Target, an anti-sigma factor antagonist: MPPEAQDRAADPPEGTAAASGPDPASPHAQCPSANPHAHSRRTGPFTVVALSGEIDIAAEDFVAEHLDAATARPEPDVLVDLRGVTFFDCSGLRLLCRAEARARERGGRLRIVSDLPRLRRLLRAAGLLTRFPPLAELPPPCRPESEPPPHPPP

Starting design, an antibody Fv made of a heavy and a light variable domain: VH: EVQLVESGGGLVQPGGSLRLSCAASGFTFSDYNMHWVRQAPGKGLEWVARINPGKGYTRYADSVKGRFTISADTSKNTAYLQMNSLRAEDTAVYYCAKDDDLDPGNLLGVWGQGTLVTVSS VL: DIQMTQSPSSLSASVGDRVTITCRASQDLRFYRVNYLAWYQQKPGKAPKLLIYWASTLQSGVPSRFSGSGSGTDFTLTISSLQPEDFATYYCQQNYNSLPTFGQGTKVEIK

Backbone model:
């Protein structure tokens, strides 16, 4: 009988002591310098992390540098732009899942930008589509904080 | 209607060079990764190299790194494998293959028929 | 590198038999609900043909007598009723990482 208990939330709570003060060394005020696989910029309320090339184990530290910085602030609102990526494997998926969990733990969110239909199929098969519904393009920089969300059609 | 046709195989001496071609049709060539995979006589399959023809990113197996160069010419819908410093263990049928559009990973949905390279003194 | 080991190396079977081929990976190939394992068929003198991906999903146009199962490190290809056109060598392949690797192959011969 195979136990499936380990699949129930692969992201352990790294959330941490209920510290009353922010980390004084937080890097959220600045973006790291561009590297061969990642370039970050601030756009209104968003941090956009654009990835490029082949995202595998060799790219992992390059990508993590930018994702860790983008998710380090309170209530991060991160957009990971995958439109420059030509290949990724499970290292890439793991990086996205870890960064999304970090953003959520801090009261924020992480979304992805891709226009590739094959990525959508993979996310559905992996059970990740509701966690990462791909956006075809970057959203506008203004957040409608004072308006209710639009209702879905009946 | 996707088709891949390899050419350029033949007999070559150790230390020699050879260039393989893979003519592609039936899909948007610049959008999909292209691969070379080889099979030594009586042996299994070995992945050799990958290129994205549109953006030019490449990756190689350790066994060929520094000796083989994968390239693509999008105006001719053709991928190439330049093989230098050939060794007897490079003797194989060389296949080109197209990445499947169901997975951004290494799923090889369409293959050519292969071209034989024999490295023999 | 992720090593892929197939068993058996070859087998002989009659038309109509159920045939089972196994593949073991040196590392876990599962990430969330997907196992990054594919099966290919190669007939003599021909290129390989993709049969199954994500361990158990049939490629379009592949007959339903082919099925894949398994998770993590242990995987199985099953042909439920062997047909004469199923004479071939079968390869498993991982696409878990950027350096794909294949099993050594299993040759299926008809008696």

Every structure and every binding outcome described here is computed, not measured at the bench. Numbering runs sequentially along each chain, and binder residues always carry the word heavy or light.

The site on the target combines helices and loops. The helices offer a largely greasy surface, with Cys90, Leu93, Cys97, Leu122, Ala125 and Ala126, edged by the positive residues Arg94, Arg118 and Arg121. The loops bring Gly53, Thr86, Phe87 and Phe88, the acidic residues Glu54, Asp56 and Asp89, and a stretch from Gly127 to Arg131. In the starting model the heavy chain covers mainly the loops, where heavy Arg50 and heavy Arg59 form salt bridges with the target's acids. The light chain lies mostly over the helices, with a cluster of aromatic side chains.

The starting design is the first reference. Each trial alters the current reference, which is replaced only when a trial gives a better predicted binder.

### Trial 1: heavy Tyr57 to Glu, light Tyr96 to His

Problem: Heavy Tyr57 sits in CDR-H2 and light Tyr96 in CDR-L3. What happens when the first becomes acidic Glu and the second becomes the smaller ring of His?

Solution: The double substitution is a far poorer predicted binder, so the reference stays as it is. Heavy Tyr57 lies against the target's Gly53 and Thr86; Glu57 still touches Gly53 and hydrogen-bonds to Thr86, but no longer packs there. Light Tyr96 packs on Cys90, shares a backbone hydrogen bond with it and hydrogen-bonds to Arg94. His96 keeps only the packing. The likely reason is the loss of two large tyrosine side chains, though the trial cannot say which matters more.

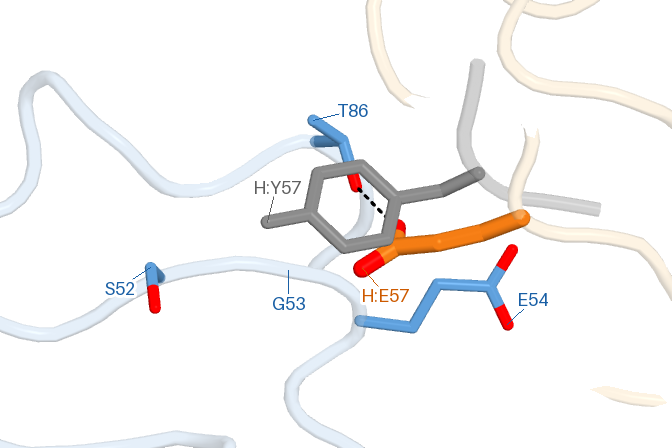
Heavy Tyr57 to Glu, with the old side chain in gray, the new one in orange and the target's Ser52, Gly53, Glu54 and Thr86 in blue. The close-ups each come from a single predicted structure, whose polar contacts are dashed; only those that persist from model to model count as bonds in the text.

### Trial 2: light Arg33 to Leu

Problem: Light Arg33 is a long, charged residue in CDR-L1. Does the design need that charge, or will the greasy side chain of Leu do?

Solution: With Leu33 the design is about as good a predicted binder as before, and the reference keeps Arg33. The arginine packs on the target's Ala126 and Gly127. Leucine stays on Ala126, with a backbone hydrogen bond there, and gives up Gly127. Presumably little is lost because the arginine's charge has no partner among these small, uncharged neighbors.

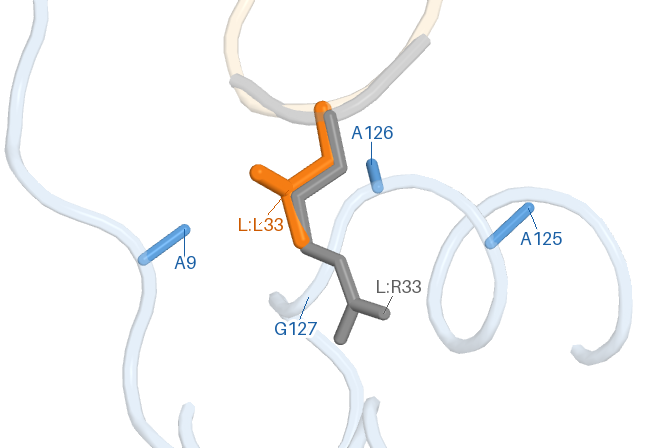
Light Arg33 to Leu, drawn with the target's Ala9, Ala125, Ala126 and Gly127.

### Trial 3: heavy Pro104 to Leu, light Tyr36 to Phe

Problem: Heavy Pro104 is in CDR-H3, and light Tyr36 is at the end of CDR-L1. What do a flexible Leu at the first position and a ring without its hydroxyl at the second do together?

Solution: This pair is a better predicted binder, and both substitutions pass into the new reference. Heavy Pro104 packs on the target's Phe88 and Leu122; Leu104 packs on Phe88 and Leu119 and adds a backbone hydrogen bond with Phe88. Light Phe36 keeps the tyrosine's contacts with Cys90 and Leu122. One plausible contribution is that Phe36 sheds a hydroxyl that has no hydrogen-bond partner on the target, but the two changes arrive together and the credit cannot be divided here.

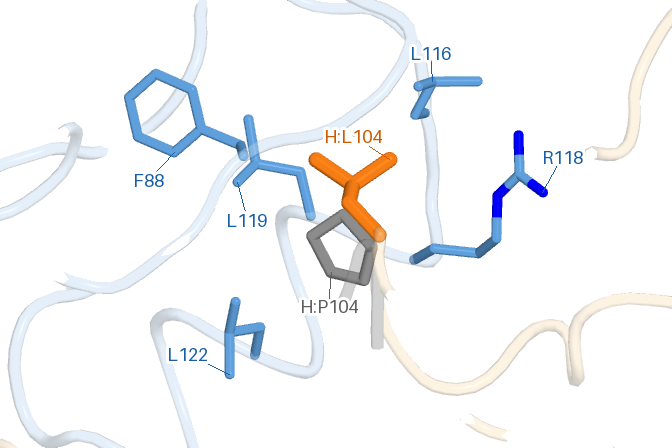
Heavy Pro104 to Leu beside the target's Phe88, Leu116, Arg118, Leu119 and Leu122.

### Trial 4: heavy Tyr57 to Arg, heavy Asp100 to Glu

Problem: Can heavy position 57 in CDR-H2 take a long positive side chain, while Asp100 in CDR-H3 is lengthened to Glu with its charge intact?

Solution: The result is a poorer predicted binder, and neither substitution is kept. Heavy Arg57 holds on to the target's Gly53 but loses the tyrosine's packing on Thr86. Heavy Asp100 only grazes Arg118, and Glu100 makes no lasting contact at all. The missing aromatic ring at position 57 may explain the drop, as it could in trial 1, but the second substitution clouds the reading.

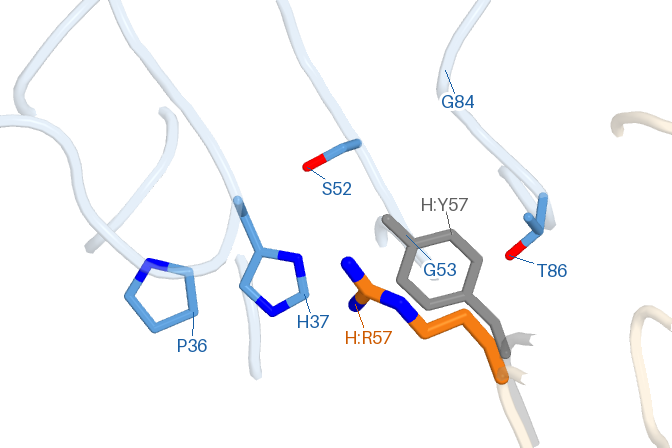
Heavy Tyr57 to Arg, shown with the target's Pro36, His37, Ser52, Gly53, Gly84 and Thr86.

### Trial 5: light Phe31 to Lys

Problem: Light Phe31, in CDR-L1, is an aromatic residue facing a helix. How does the design fare with a flexible, positive Lys in its place?

Solution: Lys31 makes it a poorer predicted binder, and the reference retains Phe31. The phenylalanine packs on the target's Cys90, Leu93 and Arg94, while the lysine keeps only Cys90. Light Tyr96 also loses its hydrogen bond to Arg94, and a few new contacts elsewhere do not make up the difference. A fair inference is that a positive charge close to Arg94, without a ring to cover the helix, suits this spot badly.

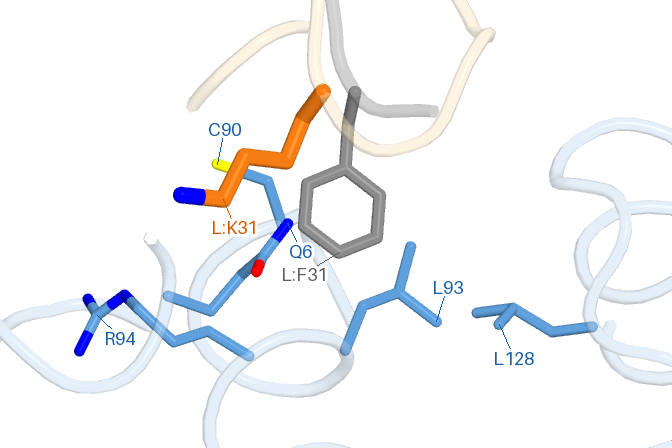
Light Phe31 to Lys near the target's Gln6, Cys90, Leu93, Arg94 and Leu128.

### Trial 6: heavy Asp31 to Thr, light Tyr32 to Arg

Problem: What follows when heavy Asp31 in CDR-H1 loses its charge to Thr and light Tyr32 in CDR-L1 gains one as Arg?

Solution: The pair is neither clearly better nor clearly poorer as a predicted binder, so neither change is carried forward. At heavy position 31, both residues only brush the target's Arg118. Light Tyr32 packs on Cys97, Ala126 and Leu128; Arg32 leaves Cys97 but stays on the other two and hydrogen-bonds to the backbone of Ala126. Perhaps the long arginine fills enough of the tyrosine's place to offset having Arg131, another positive charge, nearby.

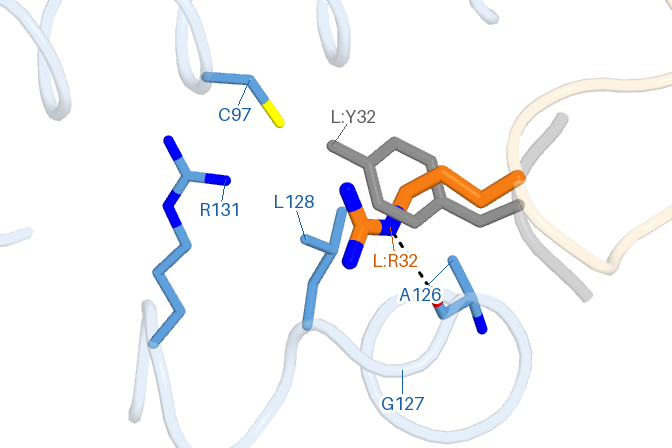
Light Tyr32 to Arg with the target's Cys97, Ala126, Gly127, Leu128 and Arg131.

### Trial 7: light Phe36 to Trp

Problem: If light position 36 in CDR-L1 holds one aromatic ring, does the larger double ring of Trp serve it better?

Solution: As a predicted binder, the Trp36 version is level with the reference, which goes on with Phe36. Both residues pack on the target's Cys90 and Leu122, and the tryptophan reaches Leu93 as well. The likely reading is that a greasy aromatic side chain is already enough here, and extra size brings no clear return.

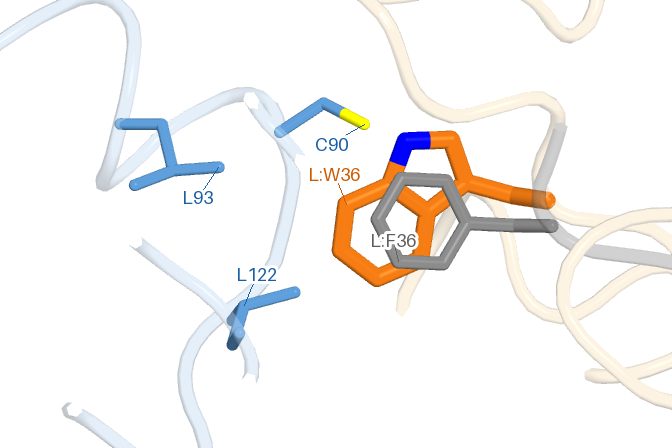
Light Phe36 to Trp against the target's Cys90, Leu93 and Leu122.

### Trial 8: heavy Asp31 to Ser

Problem: Heavy Asp31 is an acidic residue in CDR-H1. What does its charge contribute, if a small neutral Ser replaces it alone?

Solution: Serine leaves the design about equal as a predicted binder, and Asp31 remains in the reference. The aspartate hardly meets the target's Arg118. Ser31 gains a backbone hydrogen bond to that arginine, while heavy Leu104 loses its packing on Leu119. It seems that the negative charge is too loosely engaged for its removal to cost much.

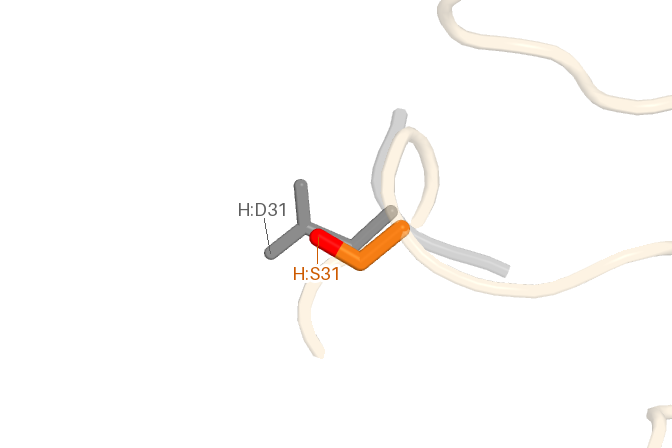
Heavy Asp31 to Ser, with no target residue close enough to be drawn.

### Trial 9: heavy Tyr32 to Phe

Problem: Heavy Tyr32 in CDR-H1 has a ring and a hydroxyl. Does taking away the hydroxyl alone matter?

Solution: No clear change appears: the Phe32 version is a similar predicted binder, and the reference keeps Tyr32. Either ring packs on the target's Arg118. Elsewhere, heavy Asp101 loses its backbone hydrogen bond to Arg121. The result probably reflects the preserved ring, since the hydroxyl makes no hydrogen bond to the target in the model.

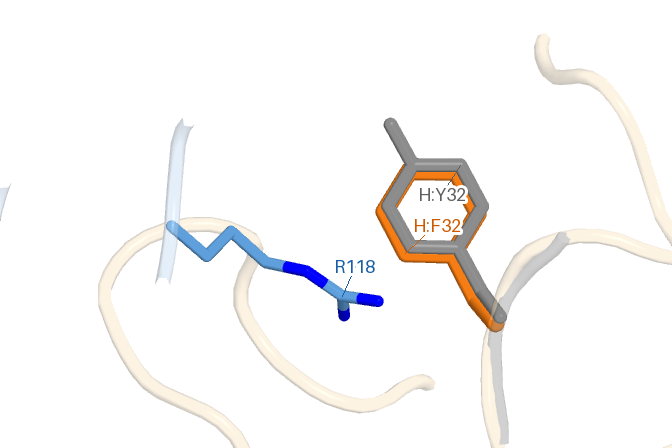
Heavy Tyr32 to Phe beside the target's Arg118.

### Trial 10: heavy Leu104 to Pro

Problem: Heavy Leu104 entered the reference together with light Phe36. What if position 104 in CDR-H3 returns to Pro while Phe36 stays?

Solution: The reverted design is roughly as good a predicted binder as the reference, which retains Leu104. The contacts do not explain this: leucine packs on the target's Phe88 and Leu119 and shares a backbone hydrogen bond with Phe88, whereas Pro104 merely skims Arg118. Read beside trial 3, the result hints that light Phe36 accounts for much of that gain, without proving it.

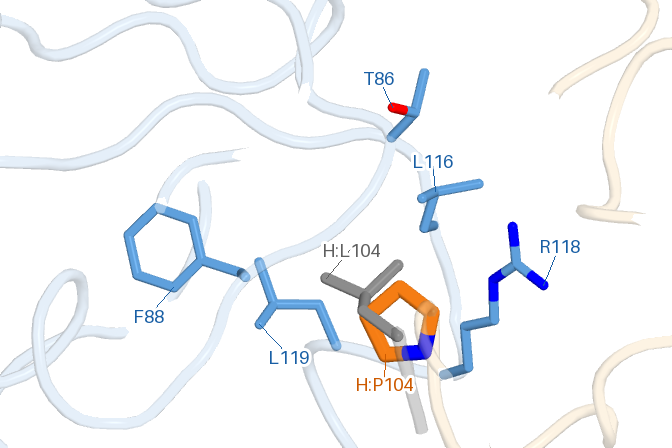
Heavy Leu104 to Pro with the target's Thr86, Phe88, Leu116, Arg118 and Leu119.

### Trial 11: light Arg33 to Gln

Problem: Gln is polar like Arg but shorter and uncharged. Can it stand in at light position 33 in CDR-L1?

Solution: Gln33 gives an about equal predicted binder, and the arginine stays in the reference. Arg33 packs on the target's Ala126 and Gly127, and glutamine keeps only Ala126. As with Leu in trial 2, the charge appears dispensable beside such small, uncharged residues.

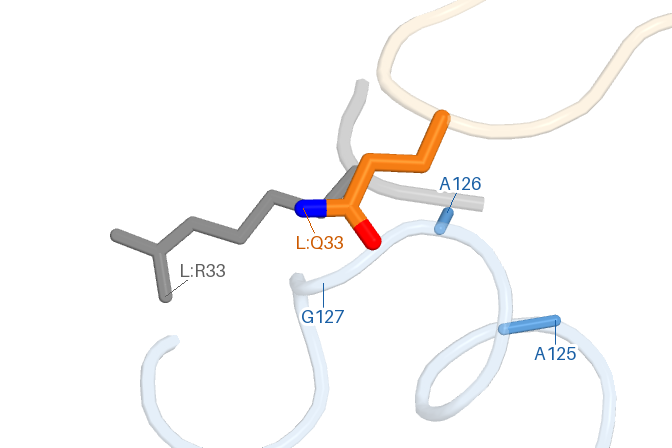
Light Arg33 to Gln near the target's Ala125, Ala126 and Gly127.

### Trial 12: light Phe31 to Ile

Problem: Ile is greasy but has no ring. Is that sufficient at light position 31 in CDR-L1?

Solution: The Ile31 design is a far poorer predicted binder, and Phe31 is retained. Isoleucine still packs on the target's Cys90 and Leu93 but gives up Arg94, and the neighboring light Phe36 loses its contact with Cys90. Lysine also fails to match phenylalanine here, so the missing aromatic ring is the likeliest shared cause.

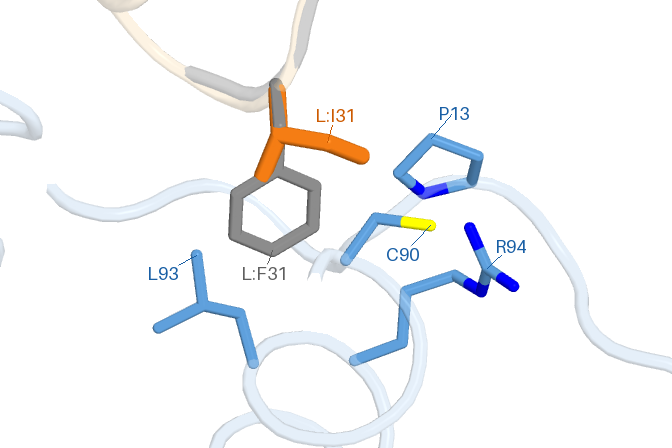
Light Phe31 to Ile, the old binder laid onto the new pose, with the target's Pro13, Cys90, Leu93 and Arg94.

### Trial 13: light Asn97 to Phe

Problem: Light Asn97 is a small polar residue in CDR-L3. What does a large aromatic Phe do in its place?

Solution: Phe97 makes a better predicted binder and joins heavy Leu104 and light Phe36 in the new reference. Its own contacts do not account for the gain: asparagine lightly touches the target's Phe87 and Asp89, and phenylalanine only Asp89. Elsewhere, light Arg30 gains a backbone hydrogen bond to Arg94, while heavy Leu104 loses its packing on Leu119. The cause remains open.

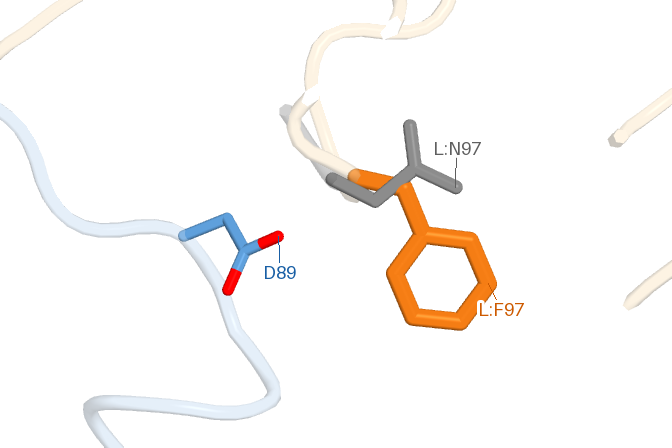
Light Asn97 to Phe, the old binder laid onto the new pose, with the target's Asp89.

### Trial 14: heavy Asp103 to Ser

Problem: Heavy Asp103 is an acidic residue in CDR-H3. Does the design depend on it, or can a small neutral Ser replace it?

Solution: The two versions are comparable predicted binders, and Asp103 stays. Both residues make only marginal contact with the target's Arg118. The aspartate's charge is probably too weakly engaged to be missed.

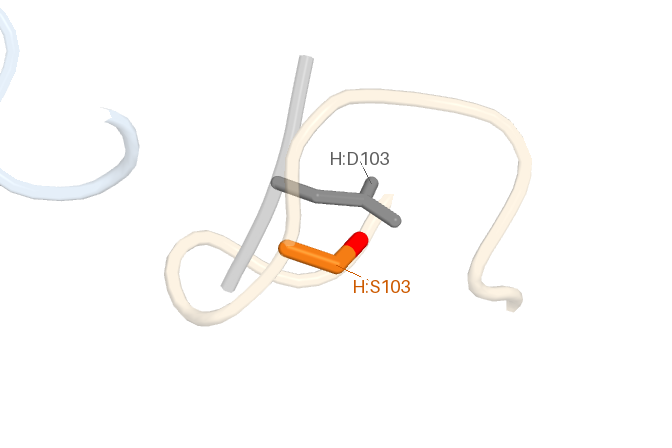
Heavy Asp103 to Ser, with no target residue close enough to be drawn.

### Trial 15: light Tyr32 to Gly

Problem: What remains at light position 32 in CDR-L1 when Gly takes away the whole side chain?

Solution: Gly32 yields a poorer predicted binder, and the reference keeps Tyr32. The tyrosine packs on the target's Cys97, Ala126 and Leu128 and hydrogen-bonds to Arg131; glycine has only a faint touch on Ala126. Light Arg30 also loses its backbone hydrogen bond to Arg94. The simplest inference is that an empty space replaces a side chain that was filling the site.

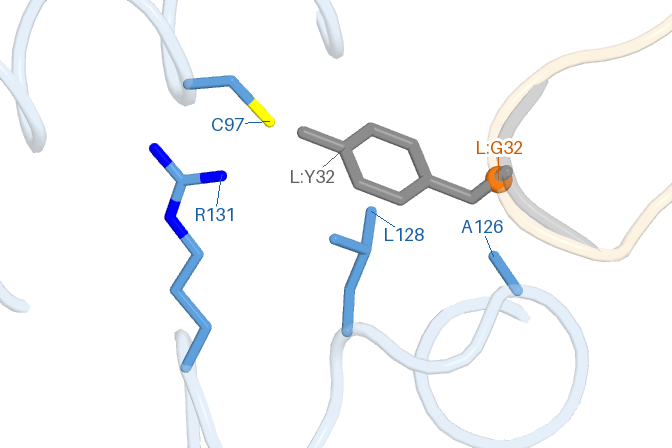
Light Tyr32 to Gly with the target's Cys97, Ala126, Leu128 and Arg131.

### The best design

The overall best is the reference set in trial 13, carrying heavy Pro104 to Leu, light Tyr36 to Phe and light Asn97 to Phe. It is a far better predicted binder than the starting design, and its interface is modelled with confidence.

Final design: VH: EVQLVESGGGLVQPGGSLRLSCAASGFTFSDYNMHWVRQAPGKGLEWVARINPGKGYTRYADSVKGRFTISADTSKNTAYLQMNSLRAEDTAVYYCAKDDDLDLGNLLGVWGQGTLVTVSS VL: DIQMTQSPSSLSASVGDRVTITCRASQDLRFYRVNFLAWYQQKPGKAPKLLIYWASTLQSGVPSRFSGSGSGTDFTLTISSLQPEDFATYYCQQNYFSLPTFGQGTKVEIK

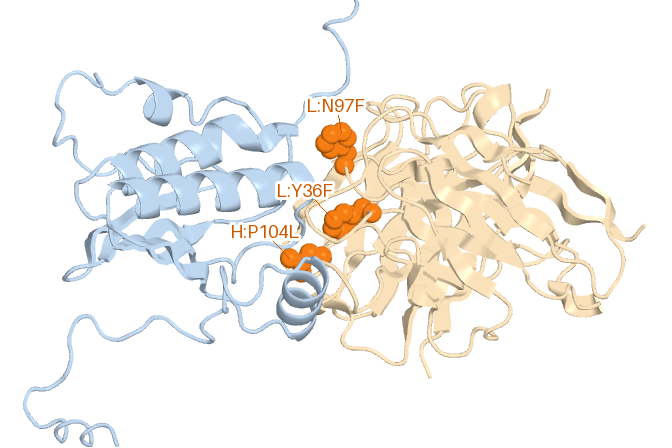
The whole final complex, with the target in pale blue, the binder in pale orange and the side chains that differ from the start as orange spheres.

### What this target wants from a binder

The predictions favor aromatic side chains from the light chain over the target's helices. Light position 31 shows this most clearly: Phe is preferred to both Lys and Ile against Cys90, Leu93 and Arg94. Position 36 suits Phe or Trp beside Cys90 and Leu122. Position 32 needs a side chain with some bulk; Tyr serves well, Arg holds level when tested alongside a heavy-chain change, and Gly is poorer. Phe at position 97 is favored, for reasons the contacts leave unclear.

On the heavy chain, Tyr57 appears worth keeping against Gly53 and Thr86, as does light Tyr96 against Cys90 and Arg94, although their replacements were tried only in pairs. Heavy Arg50 and Arg59 offer positive charge to Glu54 and Asp56, a sensible match that no trial tests.

Other positions are more forgiving. Light 33 accepts Arg, Leu or Gln, heavy 104 takes Leu or Pro, heavy 32 takes Tyr or Phe, and the acids at heavy 31 and 103 can become Ser with little predicted effect. What the predictions advise against is losing the ring at light 31, especially to a positive charge near Arg94, or emptying light 32.